Substitutions in a minibinder against phage tail assembly chaperone G

The target is phage tail assembly chaperone G from Enterococcus.

Target sequence: MLKEENGELRLEITGKNNKPKIYIQRKVPLRKAIEYTDGVIALHEDAKKAGLPGTNERDLLDYQVRFIANLFDDDDVTAELLYENLDTNERKFIEDIIIYRVLGNLREESDQSEFPK

Starting binder sequence: SEKRREELRYARIILLTSTPRIRRLIRRAKKKGSKSSVKEVLKAFKKILKSNSSSFYDFADKFKKAKDKIDGSSESAYDILSNIFDEIEDYVLN

Predicted starting complex, target first:
């Protein structure tokens, strides 16, 4: 199960021998937040170059899930592992992680004198 | 100005990220067909945009007028909601 508690993003999996395995993501580095912003714009621009009005919902969700998996800094945490541990309403939760956890930190940094391009 | 351009970039990023949620909420409100479900979508949309750049603040009056129009008009609440979403999307992405 993927959840957010006490400012941490936690992935808890029932491992072998009924032992839980827990992956913890504590903070989003500014570098990673900037990577998301560049990636989501690139995804939109690529769709427009292909003659589409924008990125479809599935491709965007897949990008977001892959980005969140990458935040754990652990090769065992893949997009596939996240998908296997998401409930039916987890699209909203994935979107909340991006909007408030990833982008929330970046907006706070933007109140300073420097903006990433 | 450069500050304006950067605020629009953040607005684009938030909207690109939020569009699937807003479209799902609009579809669900259409199925329910109630004014209260449409107003809930307006609140969710406004909440997502509220903490963003001054570009989204410029739409605060439009959100208020849309809510008032849903309560007092014969116009379809779904059409009102869809129109404000399309207007914001067009402004930010084009």
């Amino acid at each position: 199960m993927l959840k957010e508690e006490n400012g941490e993003l936690r992935l808890e999996i029932t491992g072998k021998n009924n032992k839980p395995k827990i992956y913890i993501q504590r903070k989003v580095p500014l570098r990673k937040a900037i990577e998301y912003t560049d990636g989501v714009i690139a995804l939109h621009e690529d769709a427009k170059k292909a003659g589409l009005p924008g990125t479809n919902e599935r491709d965007l969700l897949d990008y977001q899930v892959r980005f969140i998996a990458n935040l754990f800094d652990d090769d065992d945490v893949t997009a596939e592992l996240l998908y296997e541990n998401l409930d039916t309403n987890e699209r909203k939760f994935i979107e909340d992680i991006i909007i408030y956890r990833v982008l929330g930190n970046l907006r706070e940094e933007s109140d300073q004198s420097e903006f990433p391009k | 100005s450069e500050k304006r351009r950067e605020e629009l970039r953040y607005a684009r990023i938030i909207l690109l990220t939020s569009t699937p949620r807003i479209r799902r909420l609009i579809r669900r409100a259409k199925k329910k067909g109630s004014k209260s479900s449409v107003k809930e979508v307006l609140k969710a949309f406004k909440k997502i945009l509220k903490s963003n750049s001054s570009s989204f603040y410029d739409f605060a009056d439009k959100f208020k007028k849309a809510k008032d129009k849903i309560d007092g008009s014969s116009e379809s609440a779904y059409d009102i909601l869809s129109n404000i979403f399309d207007e914001i999307e067009d402004y930010v992405l084009n």

All structures and effects on binding described here are computational predictions, not measurements.

The first candidate carries E6K in helix 1 of the binder and ranks about the same as the starting design, which remains the parent sequence. Neither glutamate nor lysine makes a steady contact here, which probably explains why the charge reversal matters little.

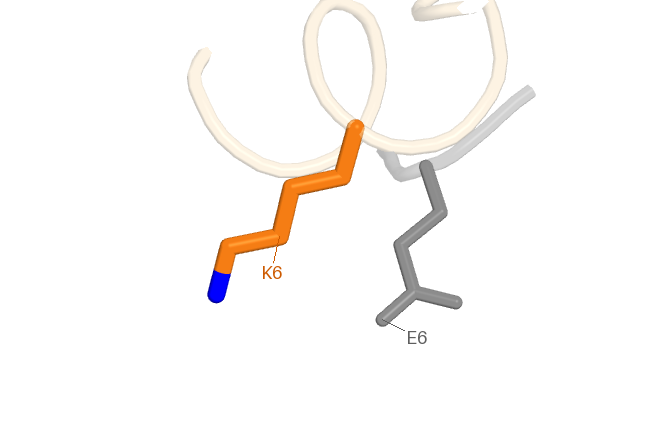
E6K has no target residue near enough to draw; close-ups show old side chains in gray, new ones in orange and target residues in blue. The close-ups each come from a single predicted structure, whose polar contacts are dashed; the text goes by what most predictions agree on, which may be fewer bonds.

Combining T17I and R24Y in helix 1 with N52D in helix 2 gives a candidate that ranks far worse. In the parent sequence, Thr17 hydrogen-bonds to target Tyr36 and lies against Ile98 and Leu103, Arg24 forms salt bridges, and Asn52 only grazes target Arg107. Isoleucine cannot supply that hydrogen bond, but the complex is too uncertain to apportion blame.

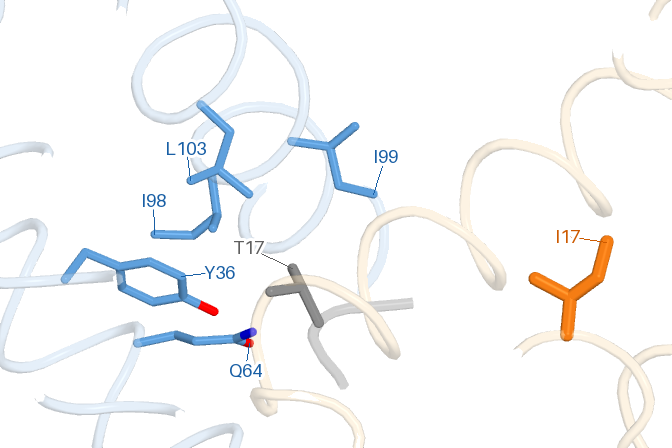
T17I, overlaid on the earlier pose, with target Tyr36, Ile98 and Leu103.

R24Y alone is also predicted to bind far worse, and has no reliable placement on the target. Binder Arg24 pairs with target Glu57 and Glu95, despite the like charge of nearby Arg91. Neutral tyrosine cannot make these salt bridges, a loss that could also account for the preceding result.

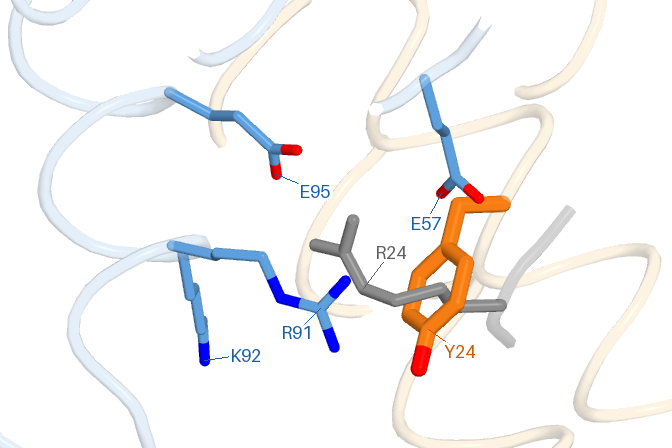
R24Y, overlaid on the earlier pose, with target Glu57, Arg91 and Glu95.

With I13L in helix 1, the modelled interaction gets much weaker. Binder Ile13 nestles among target Thr37, Val40, Ile41 and Leu103, whereas the leucine candidate cannot be positioned with confidence. The two side chains are equal in size, which suggests that their branching matters.

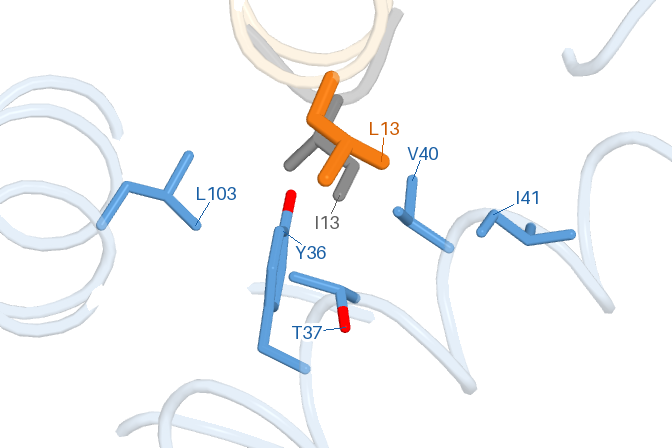
I13L with target Thr37, Val40, Ile41 and Leu103.

The helix 1 substitutions R9V, Y10L and R12N together rank far worse. They remove the salt bridges from binder Arg9 to target Asp38 and from binder Arg12 to target Glu45, along with the ring that rests on target Leu106 and Phe115. Lost charge pairing is a plausible cause, though no dependable structure emerges and the effects cannot be separated.

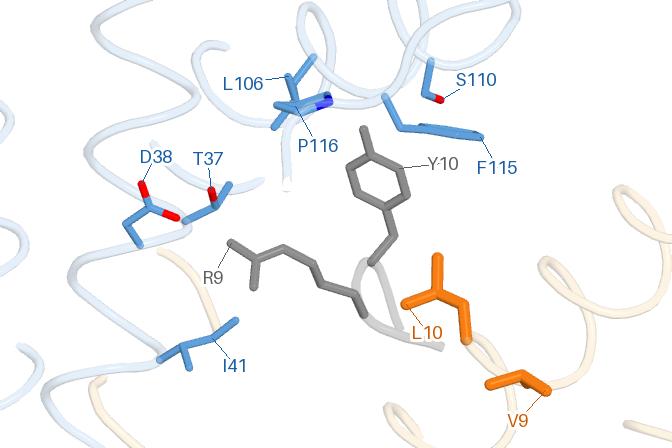
R9V and Y10L, overlaid on the earlier pose, with target Asp38, Ile41, Leu106 and Phe115.

R21G, further along helix 1, is predicted to bind far worse. Binder Arg21 forms salt bridges with target Glu95 and Asp96 and a hydrogen bond to the backbone of Lys92. Glycine has no side chain to do this and may also loosen the helix; how this candidate would sit is unresolved.

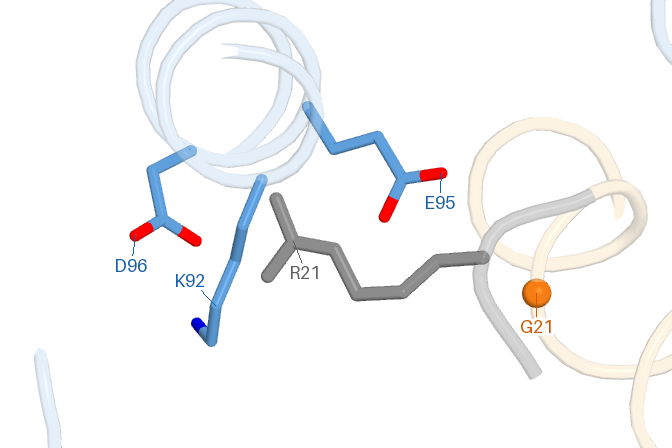
R21G with target Lys92, Glu95 and Asp96.

A candidate joining I13L and S18D in helix 1 to S51E in helix 2 ranks far worse, with no trustworthy complex. The original serines only brush target Ile99 and Arg107, respectively. Since I13L alone causes a large drop, little can be learned about the added acids.

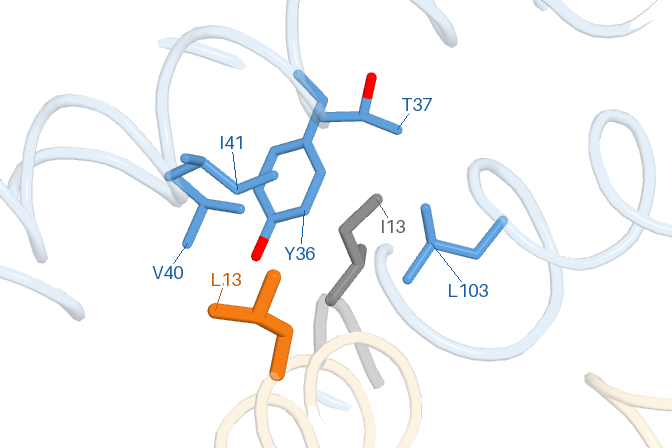
I13L, overlaid on the earlier pose, with target Thr37, Val40, Ile41 and Leu103.

When E6S and L16E in helix 1 accompany I48T in helix 2, the modelled interaction becomes far weaker and its geometry uncertain. Of the replaced residues, only Leu16 is well engaged, against target Val40, Ile41 and His44. A carboxylate on this largely nonpolar patch is the likeliest cause, although L16E is not tested alone.

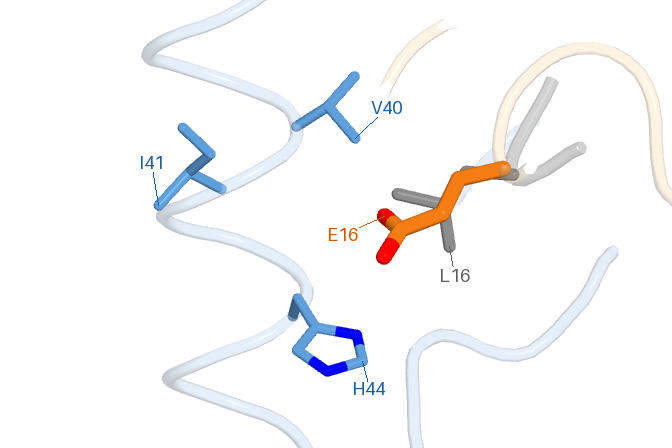
L16E with target Val40, Ile41 and His44.

P20F in helix 1 ranks better and becomes the parent sequence. Binder Pro20 touches target Glu57 and Leu60; phenylalanine keeps both and reaches Asn56 in a target loop. The larger ring may cover more surface, and removing proline may regularize the helix. The binder also shifts, altering other contacts: its Arg21, for example, loses the hydrogen bond to target Lys92.

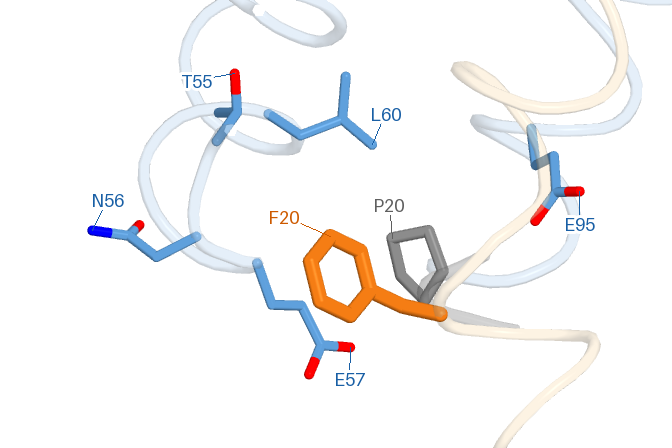
P20F with target Asn56, Glu57 and Leu60.

Adding Y10A, I13T and S51R leaves the ranking essentially unchanged, and they are not kept. Binder Ala10 gives up the tyrosine's contact with target Arg107, and Thr13 meets target Tyr36, Thr37 and Leu103 but not Ile41. Meanwhile the binder shifts, and its Arg51 gains a hydrogen bond to target Asn105. Gains may offset losses, or threonine may be tolerated because it branches at the beta carbon, as isoleucine does.

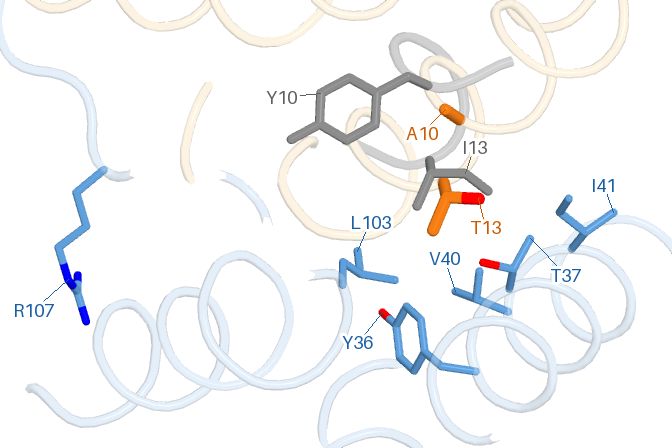
I13T and Y10A with target Tyr36, Thr37, Ile41, Leu103 and Arg107.

The R9A candidate is predicted to bind worse. In the current parent sequence, Arg9 hydrogen-bonds to target Thr37, while alanine makes no lasting contact. A long polar side chain seems useful for reaching the target from here.

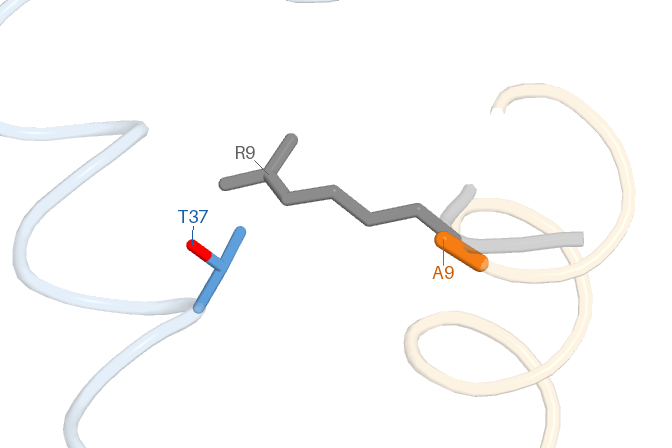
R9A with target Thr37.

Together, R12Y and R24I in helix 1 and A60F in helix 3 rank far worse, and yield no convincing complex. In the parent sequence, Arg12 now has no steady partner and Ala60 scarcely reaches target Pro116, but Arg24 still pairs with target Glu57. As with R24Y, losing that charge is the probable explanation.

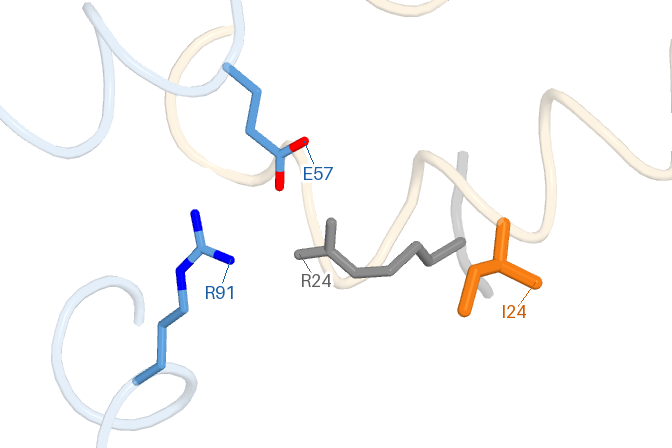
R24I with target Glu57 and Arg91.

T17E makes the modelled interaction much weaker, leaving the binder's placement in doubt. Binder Thr17 offers a hydroxyl to target Tyr36 while fitting against Ile98 and Ile99. Glutamate is longer and charged, and presumably suits these hydrophobic neighbors poorly.

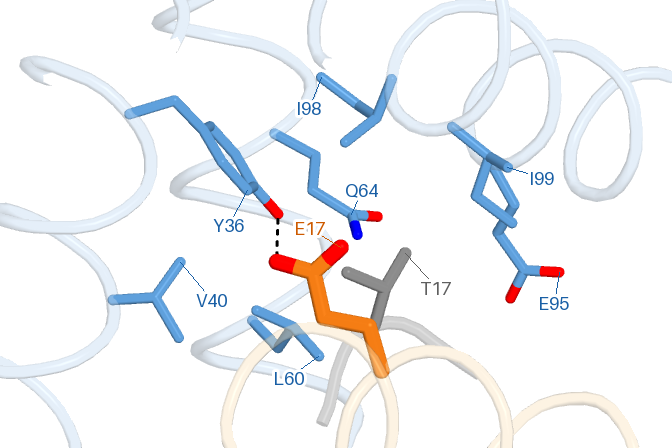
T17E with target Tyr36, Ile98 and Ile99.

The candidate with R12K, N52G and K64R, in helices 1, 2 and 3 respectively, is predicted to bind better, and all three enter the parent sequence. Binder Lys12 forms a salt bridge with target Glu45, which Arg12 had ceased to make. Positions 52 and 64 have no steady contact before or after. Elsewhere, binder Lys50 gains a backbone hydrogen bond to target Arg107, and binder Lys46 leaves target Phe115. The salt bridge is an attractive explanation, but no candidate isolates it.

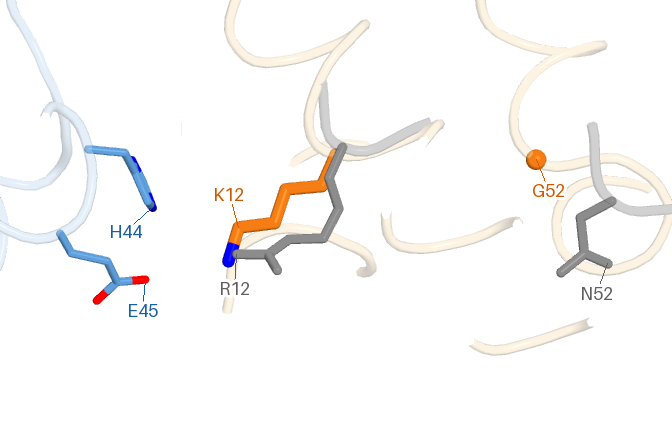
R12K and N52G with target His44 and Glu45.

Introduced into this new parent sequence, I13L ranks far worse. Leucine keeps target Thr37 and Leu103 but exchanges Val40 and Ile41 for Tyr36, and the hydrogen bond from binder Lys50 disappears. Thr13 had the same partners in a candidate that held its rank, so these contacts alone do not explain the drop. A preference for beta branching would fit both results.

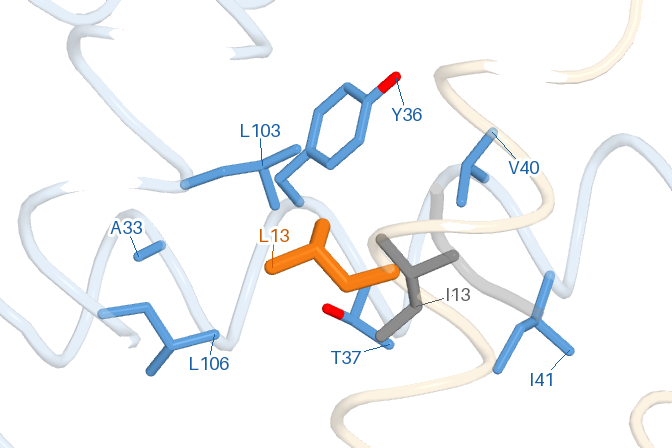
I13L with target Tyr36, Thr37, Val40, Ile41 and Leu103.

K43L in helix 2 makes little difference to predicted binding and is not carried forward. Binder Lys43 only skims target Tyr100, and leucine finds no steady partner. The hydrogen bond from binder Lys50 is lost here too, suggesting that it contributes little.

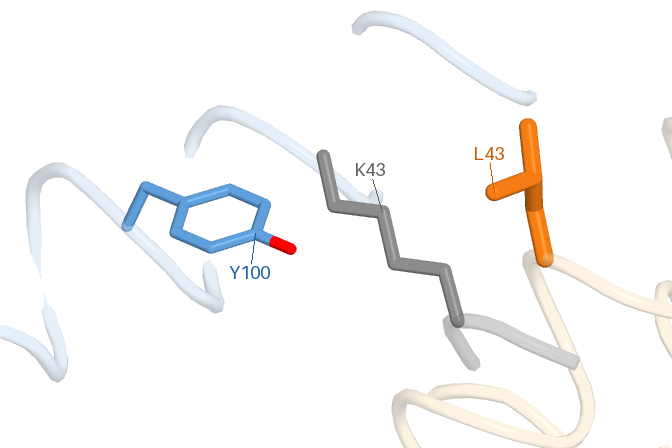
K43L with target Tyr100.

With R21H, the modelled interaction gets weaker. Histidine lies against target Lys92 and Glu95 but lacks the arginine's salt bridge to Asp96, and a new hydrogen bond from binder Lys47 to target Tyr100 does not appear to compensate. Taken with R21G, this suggests that the position needs reach and positive charge.

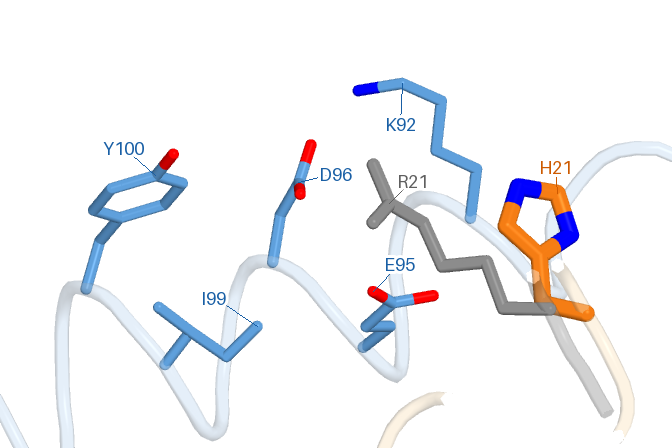
R21H with target Lys92, Glu95 and Asp96.

K47V in helix 2 ranks better and is retained. Binder Lys47 makes only glancing contact with target Ile99, whereas valine settles against Tyr100. A compact nonpolar side chain probably suits that aromatic ring better than a flexible, charged one.

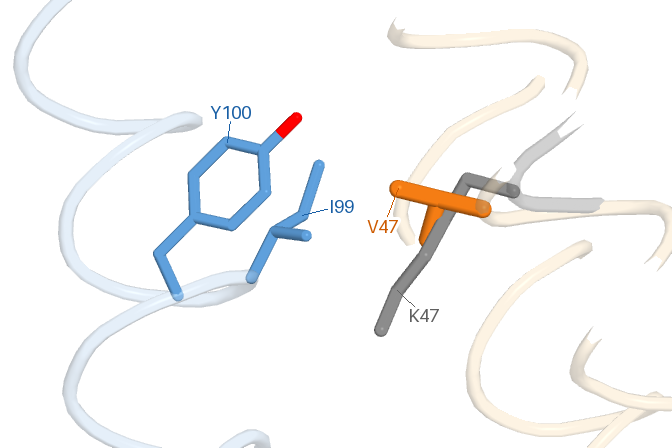
K47V with target Ile99 and Tyr100.

The best design overall carries R12K, P20F, K47V, N52G and K64R, and ranks far better than the starting design.

Final binder sequence: SEKRREELRYAKIILLTSTFRIRRLIRRAKKKGSKSSVKEVLKAFKVILKSGSSSFYDFADKFRKAKDKIDGSSESAYDILSNIFDEIEDYVLN

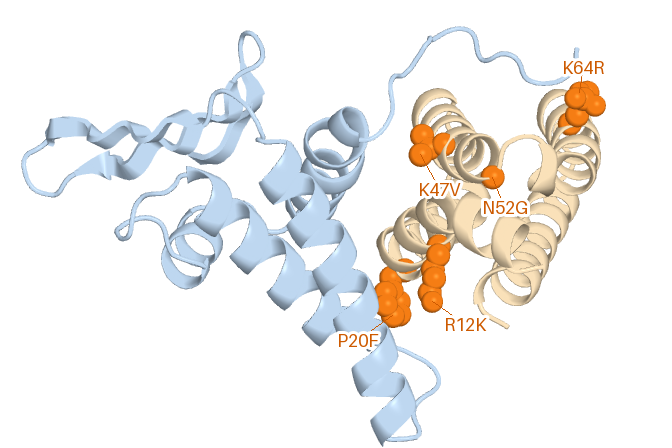
The final complex, with the target in pale blue, the binder in pale orange and side chains that differ from the start as orange spheres.

Against this target, the predictions favor an interface carried by binder helix 1, with a largely nonpolar center. Ile13 and Leu16 cover target Val40 and Ile41, Thr17 supplies a small hydrogen-bonding group for target Tyr36, and Phe20 spreads over target Asn56, Glu57 and Leu60. Long basic side chains flank this center: Arg9 pairs with target Asp38, Lys12 with Glu45, Arg21 with Glu95 and Asp96, and Arg24 with Glu57 and Glu95. Helix 2 adds nonpolar contact between Val47 and target Tyr100.

The predictions disfavor leucine at binder position 13, glutamate at 17 and probably at 16, and loss of the arginines at 9, 21 and 24. Positions 6 and 43 tolerate the substitutions tried.